Target, a polyhydroxyalkanoic acid system protein from Cellvibrionaceae (possibly one domain of it): MKEVRVRRQHQLGQQACLEIADKITDGLINRIGGSKSVDGNTIHYKHISGSKGELVATDSALEINVKLGLLVRSLGKTIEQEINEACDKHLG

Starting binder: SESPLERKAKALLRKVQRGEVDIEEFLRQFGRLVDDFAEEVRGNGALQRFLRWYFRLVKKVLKTPEQAEERIKAEIKFIKDVLSQ

The two are predicted to dock like this:
């Protein structure tokens, strides 16, 4: 699995969604490292393992796309589960 | 030049390719390799936490010799990438 895609609907509006995406990304950085940059309603995440993430906040959905680095490519199902769990925690 | 960590990793790859280790023994030797790598990067706590998280996932999902070979090959590339910086 070279890529993980998660889309979660919400009724929070874009600004609240962006704040949640930012919080999710900061939590990930604190646990396993990496860096982020914010570009409008999109947060970009990079990790030394070669994985790259994109979290797009909209008025009605949070869209998360992760291209998996070689080291973790075969772990995609487990990583998808962790992403969904983070969304459950922060979006409900 | 090749680090001692790279040398150990390549030795494990050869054992896997020759069928000289089963999955349990692979995970034991791979786990020691990950511990040695974490020691090499002691000054980088985030990378250490990532390596420990990563190995826990590998233990959960690794079932076959083919997966073991792919895993150790990926580890060799990652060791090279990290230690060449």
């Amino acid at each position: 699995m070279k890529e993980v895609r998660v889309r979660r609907q919400h009724q929070l509006g874009q600004q609240a969604c962006l704040e949640i995406a930012d919080k999710i990304t900061d939590g990930l950085i604190n646990r396993i490292g990496g860096s982020k940059s914010v570009d409008g309603n999109t947060i970009h995440y990079k990790h030394i393992s070669g994985s790259k993430g994109e979290l797009v906040a909209t008025d009605s959905a949070l869209e998360i796309n992760v291209k998996l680095g070689l080291l973790v490519r075969s772990l995609g199902k487990t990583i998808e589960q962790e992403i969904n769990e983070a969304c459950d925690k922060h979006l409900g | 030049s090749e680090s001692p960590l790279e040398r150990k990793a390549k030795a494990l790859l050869r054992k896997v390719q020759r069928g000289e280790v089963d999955i349990e023994e692979f995970l034991r030797q791979f786990g020691r390799l990950v511990d040695d790598f974490a020691e090499e990067v002691r000054g980088n706590g985030a990378l250490q936490r990532f390596l420990r998280w990563y190995f826990r996932l590998v233990k959960k999902v690794l079932k076959t010799p083919e997966q073991a070979e792919e895993r150790i090959k990926a580890e060799i590339k990652f060791i090279k990438d990290v230690l060449s910086q």

The site was a largely hydrophobic patch formed by the target's helical Ile32 and Ile79 and its loop residues Ile48, Leu70, Leu71, Val72 and Leu75, with polar groups from Asn30, Arg31, His47, Ser49, Ser74, Thr78 and Glu82 around it. The binder met it with helix 3 (Arg49, Phe50, Trp53, Tyr54, Leu57) and helix 4 (Arg71, Ala74, Lys77, Phe78). All structures and outcomes here were computed, and none was tested experimentally. Each mutant was made from, and compared with, the current lead, initially the starting binder.

The first change, Arg71Glu in helix 4, was strongly disfavored by the calculation. The arginine had hydrogen-bonded to the target's Ser74 and Leu71 backbone, whereas the mutant could not be placed reliably. Glutamate cannot donate to a backbone carbonyl, and it also put a negative charge one turn from the binder's own Glu75; either might have mattered.

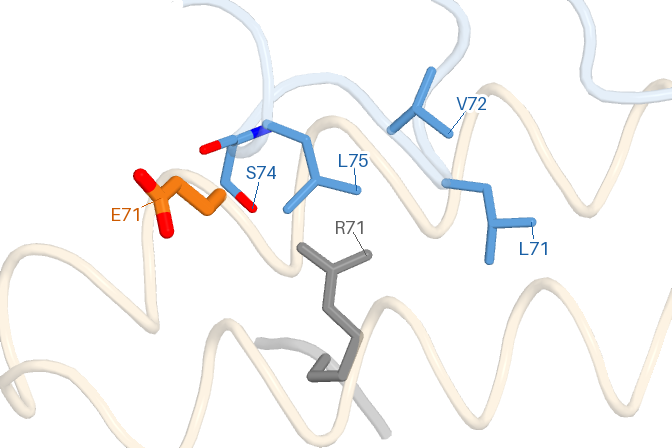
Arg71Glu laid onto the earlier pose near target Leu71, Val72, Ser74 and Leu75, with the old side chain gray, the new one orange and target residues blue. Here and below, any dashes link polar atoms that lie close in one sampled model; some don't hold up in repeat predictions, and the text doesn't count them.

With Phe50Val, in helix 3, predicted affinity fell sharply. The ring had lain among the target's Ile32, His47, Ser49, Leu71 and Val72, and no dependable binding mode emerged without it. A short, branched valine probably could not span that pocket.

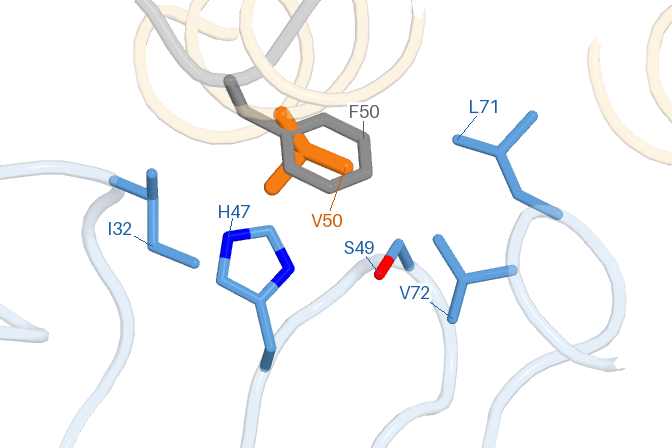
Phe50Val with target Ile32, His47, Ser49, Leu71 and Val72.

Phe50Leu was far inferior by the score. Leucine is longer than valine and thoroughly hydrophobic, yet the placement was again uncertain, suggesting that the pocket needed the size and flat shape of the ring.

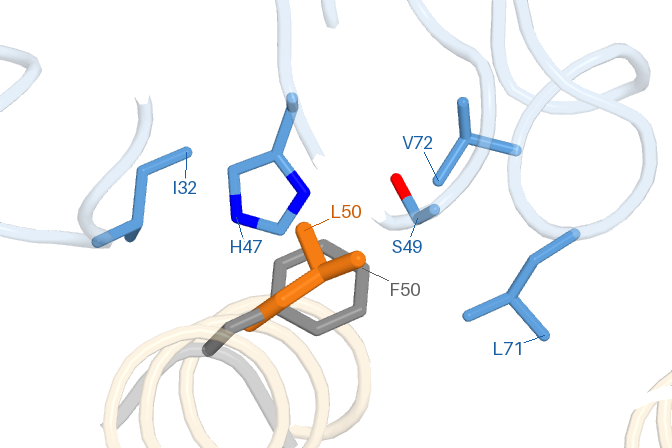
Phe50Leu amid target Ile32, His47, Ser49, Leu71 and Val72.

In helix 4, Phe78Leu was predicted to destabilize the complex severely. Phenylalanine had covered the target's Ile48, Ser49 and Leu71, but leucine only grazed Leu71. Binder Phe50 also lost target Ile32, and binder Ala74 lost Leu71. A new salt bridge from binder Lys60 to target Glu82 evidently did not make up for the looser packing.

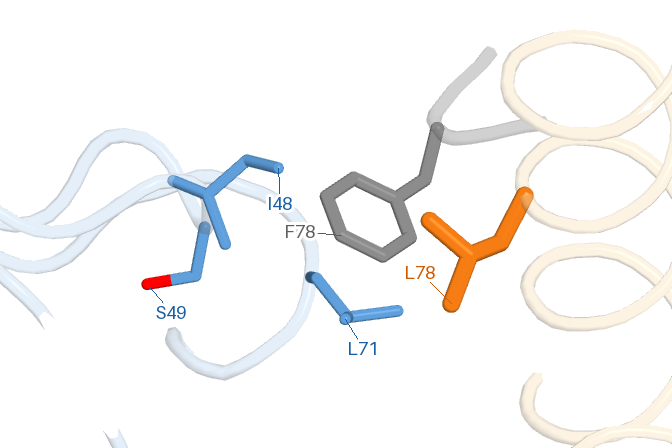
Phe78Leu beside target Ile48, Ser49 and Leu71.

The calculation heavily disfavored Phe50Tyr. The ring kept most of its neighbors and gained a hydrogen bond to target Ser49, but gave up Val72, which now touched binder Trp53. Binder Arg49 lost its bond to the target's Asn30 backbone, and binder Ala74 left Leu71. Accommodating the hydroxyl may have shifted the binder in a pocket already well filled.

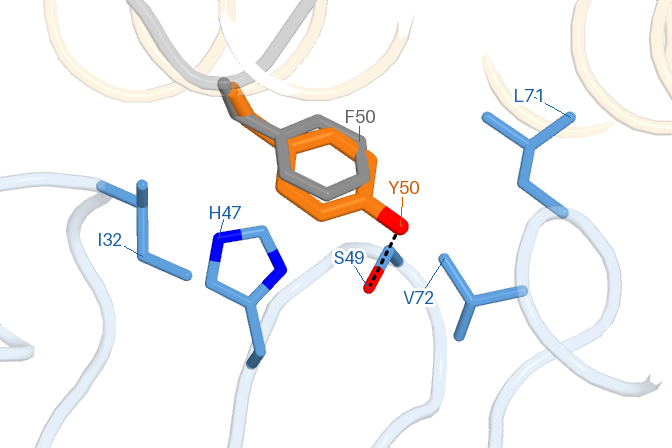
Phe50Tyr with target Ile32, His47, Ser49, Leu71 and Val72.

Phe50Ser caused a large decrease in predicted affinity. No trustworthy pose was found, as might be expected when a small polar side chain leaves the space between target Ile32 and Leu71 empty.

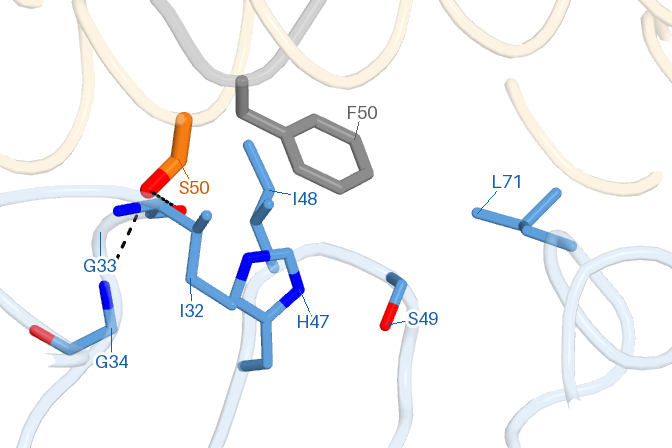
Phe50Ser near target Ile32, His47, Ile48, Ser49 and Leu71.

Gln29Gly, in helix 2, left the score essentially unchanged. Neither residue made lasting contact with the target, and any cost of putting a flexible glycine into this helix did not show.

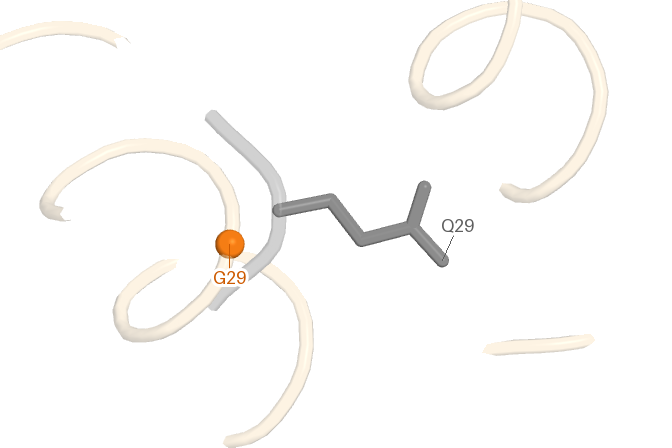
Gln29Gly, with no target residue close enough to be drawn.

Arg49Ile, in helix 3, decreased predicted affinity. Arginine's hydrogen bonds to the backbone of target Asn30 and Arg31 gave way to packing against Ile32. Meanwhile binder Phe50 lost Ile32, and Trp53 lost its contact with target Ile79 and its hydrogen bond to Glu82. The branched side chain may have gained its contact at the expense of its aromatic neighbors.

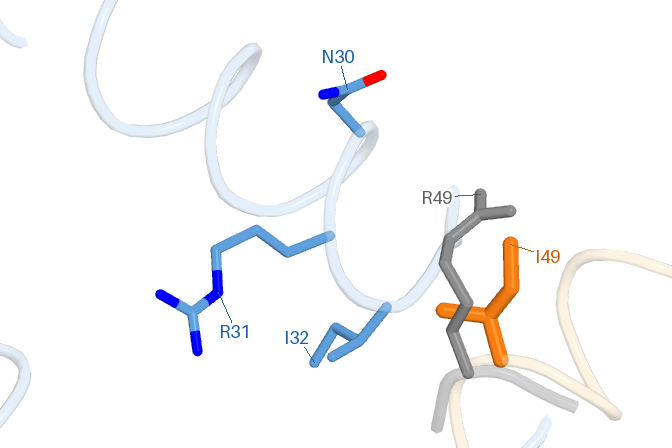
Arg49Ile next to target Asn30, Arg31 and Ile32.

Glu75Thr, in helix 4, was favored by the calculation and became the current lead. Both residues merely brushed target Leu71. Elsewhere, binder Val61 picked up target Thr78 while Phe50 lost Val72. These contacts did not clearly explain the gain, though removing a charge beside a hydrophobic loop could have helped.

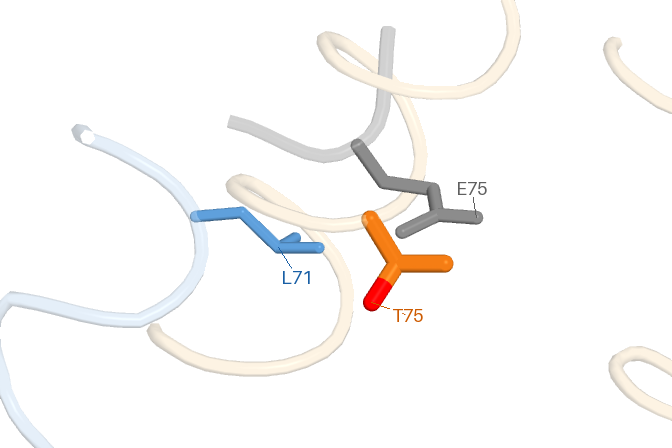
Glu75Thr beside target Leu71.

On that background, Ala38Ile in helix 2 made no appreciable difference to predicted affinity. Like the alanine, the larger isoleucine had no persistent partner on the target, so its extra hydrophobic surface added nothing to the interface.

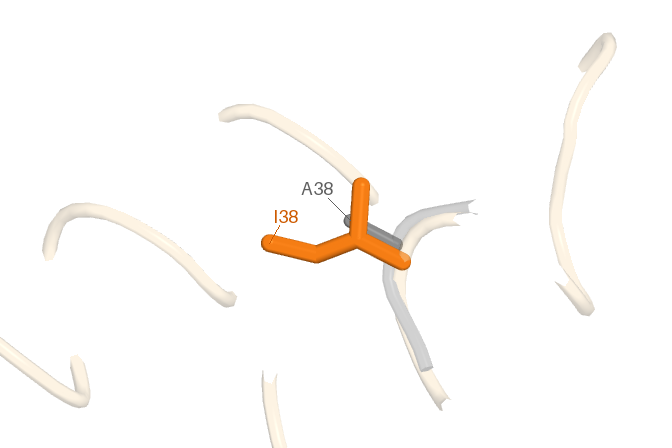
Ala38Ile, with no target residue near enough to be shown.

Phe78Asn proved greatly inferior by the score. Asparagine retained target Leu71 but not Ser49. Although binder Phe50 regained Val72, it lost Ile32, and the hydrogen bonds from Arg49 to target Asn30 and from Trp53 to Glu82 disappeared. As with leucine, removing this ring seemed to unsettle helix 3 too.

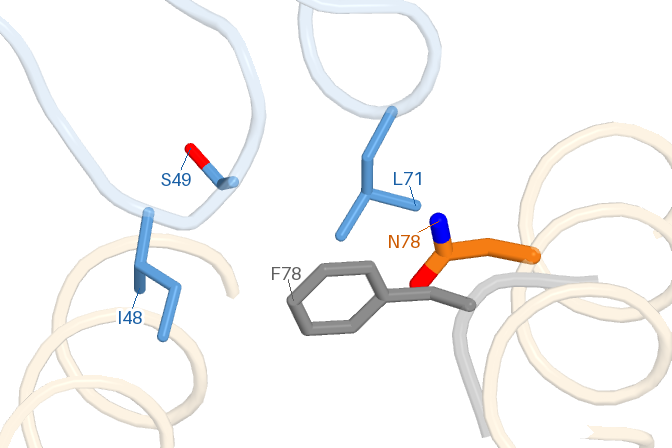
Phe78Asn with target Ile48, Ser49 and Leu71.

The calculation was indifferent to Arg49Gly, and the current lead stayed. Arginine had bonded to the target's Asn30 backbone and rested against Arg31; glycine only skimmed Arg31 and Ile32, and binder Leu47 lost target Ile48. Arginine's contacts thus appeared dispensable, suggesting that isoleucine's penalty had come from what it introduced.

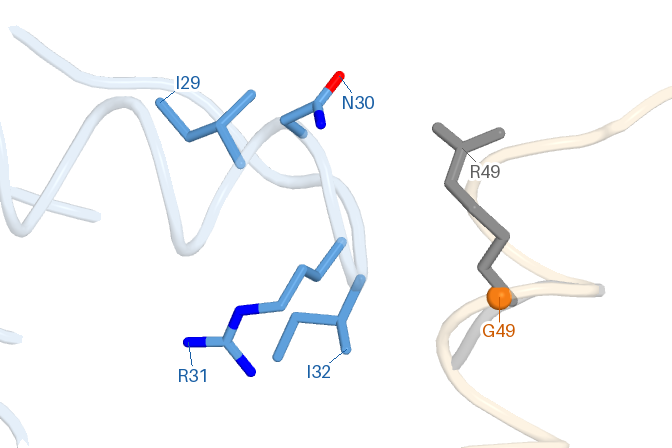
Arg49Gly near target Ile29, Asn30, Arg31 and Ile32.

Arg71Glu, now made alongside Thr75, was predicted to stabilize the complex and was carried forward. Glutamate kept a hydrogen bond to target Ser74 while giving up arginine's bond to the Leu71 backbone and its packing on Leu75. Binder Phe50 and Tyr54 both gained target Val72, and Val61 moved from Thr78 to Leu75, so helix 3 may have settled more closely onto the loop. Only position 75 distinguished this mutant from the first one. Plausibly, Glu71 and Glu75 had repelled each other, and threonine removed the conflict.

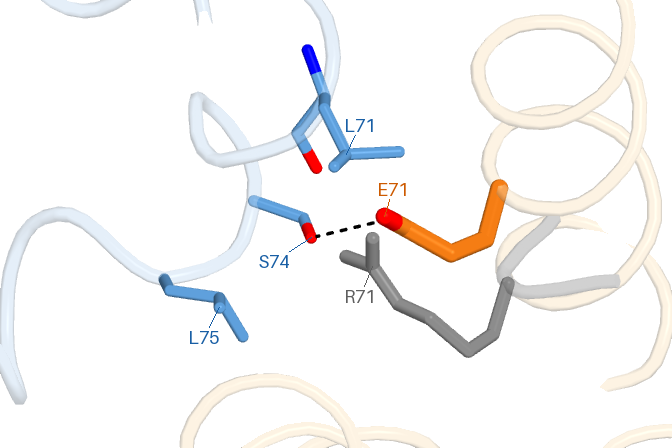
Arg71Glu with target Leu71, Ser74 and Leu75.

Glu71Gln scored about level with the new lead and was not kept. The amide held target Ser74 and restored a hydrogen bond to the Leu71 backbone, while binder Ala74 lost Leu70. Neither the negative charge nor that backbone bond seemed decisive.

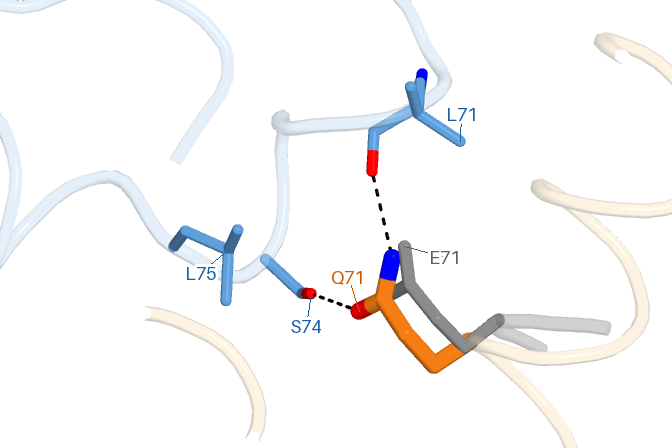
Glu71Gln beside target Leu71, Ser74 and Leu75.

Predicted affinity dropped with Trp53Arg, in helix 3. The indole had packed against target Ile32 and Ile79 while hydrogen-bonding to Glu82. Arginine formed a salt bridge with Glu82, but abandoned both isoleucines and brought its charge close to the target's Arg31. Binder Arg49 also lost its packing on Arg31, and Tyr54 lost Val72. The ion pair was apparently a poor trade for hydrophobic cover.

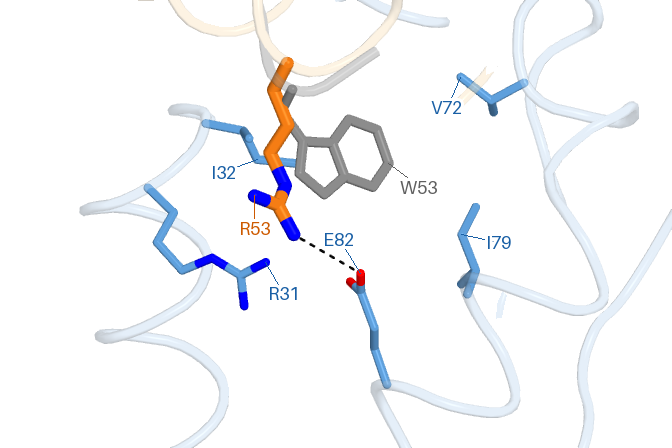
Trp53Arg among target Arg31, Ile32, Val72, Ile79 and Glu82.

Arg49Phe was disfavored by the calculation. The ring could not replace the hydrogen bonds to the target's Asn30 and Arg31 backbone, and made only glancing contact with Arg31 and Ile32. Binder Tyr54 lost Val72 and, as with isoleucine, Trp53 lost Glu82, again hinting that hydrophobic bulk here disturbed the neighbors.

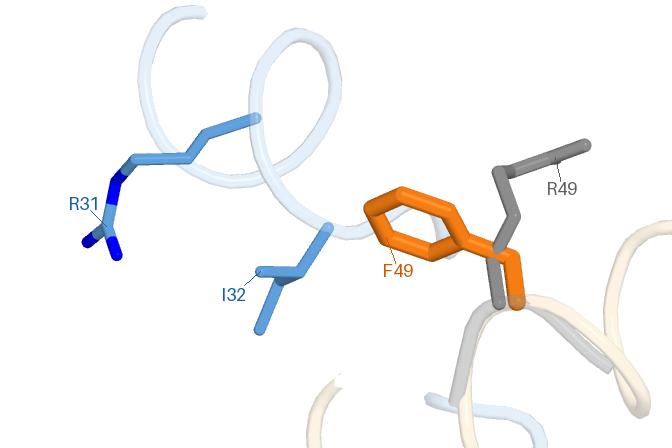
Arg49Phe near target Arg31 and Ile32, with the old binder laid onto the new pose.

Arg49Lys was predicted to destabilize the complex. Lysine preserved the charge but scarcely met target Asn30 and Arg31, forming none of arginine's backbone bonds. Since glycine had been tolerated in an earlier lead, the lost bonds alone were an incomplete explanation; an unanchored positive charge near Arg31 may have been the liability.

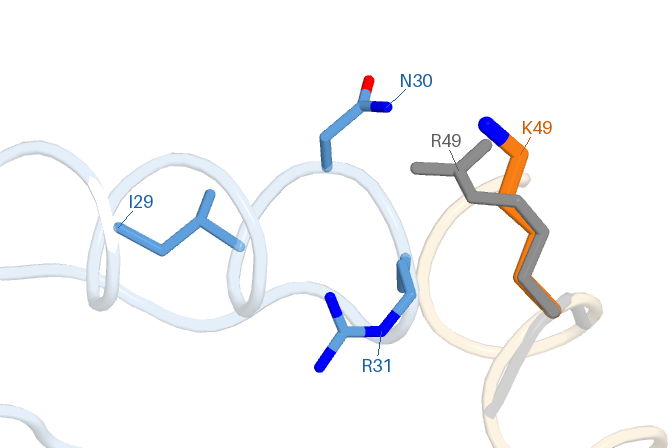
Arg49Lys beside target Ile29, Asn30 and Arg31.

Val61Asn, in helix 3, came out inferior by the score. It exchanged packing on target Leu75 for a hydrogen bond to Thr78. That bond probably did not repay the cost of stripping water from the amide and uncovering the leucine.

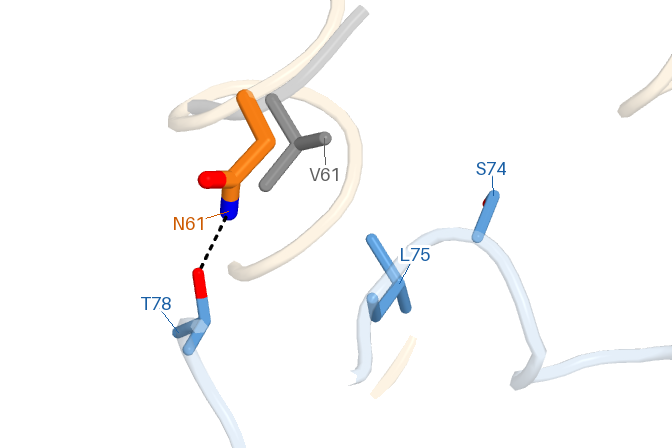
Val61Asn with target Ser74, Leu75 and Thr78.

The best design overall therefore carried Glu75Thr and Arg71Glu. It was far superior to the starting binder by the score, and its interface was predicted with confidence.

Final binder: SESPLERKAKALLRKVQRGEVDIEEFLRQFGRLVDDFAEEVRGNGALQRFLRWYFRLVKKVLKTPEQAEEEIKATIKFIKDVLSQ

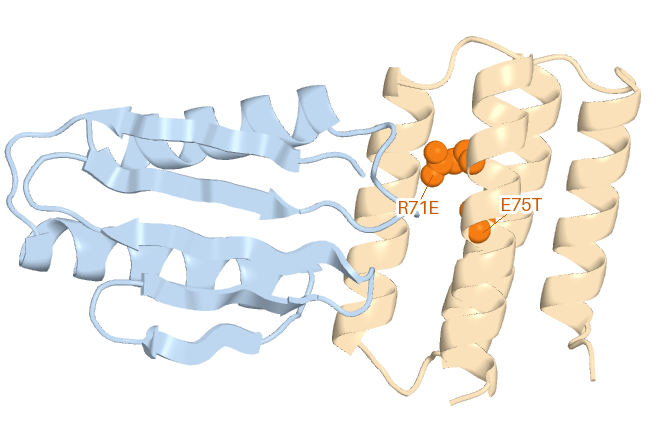
The whole final complex, with the target pale blue, the binder pale orange and the side chains that differ from the start as orange spheres.

The predictions favored an aromatic core for this target: phenylalanine at binder position 50, in the pocket between target Ile32 and Leu71; phenylalanine at 78, over Ile48, Ser49 and Leu71; and tryptophan at 53, covering Ile32 and Ile79 while bonding to Glu82. Every replacement tried at these positions was disfavored, even tyrosine at 50. Valine was preferred to asparagine at 61, against target Leu75. Binder Leu47, Tyr54, Leu57 and Ala74 completed the modelled packing but were never varied.

At the rim, the predictions favored glutamate or glutamine at binder position 71, bonding to target Ser74, with threonine at 75, and argued against glutamates at both. Position 49 suited arginine and tolerated glycine, but not isoleucine, phenylalanine or lysine. Above all, they advised against trading hydrophobic packing for a new hydrogen bond or salt bridge.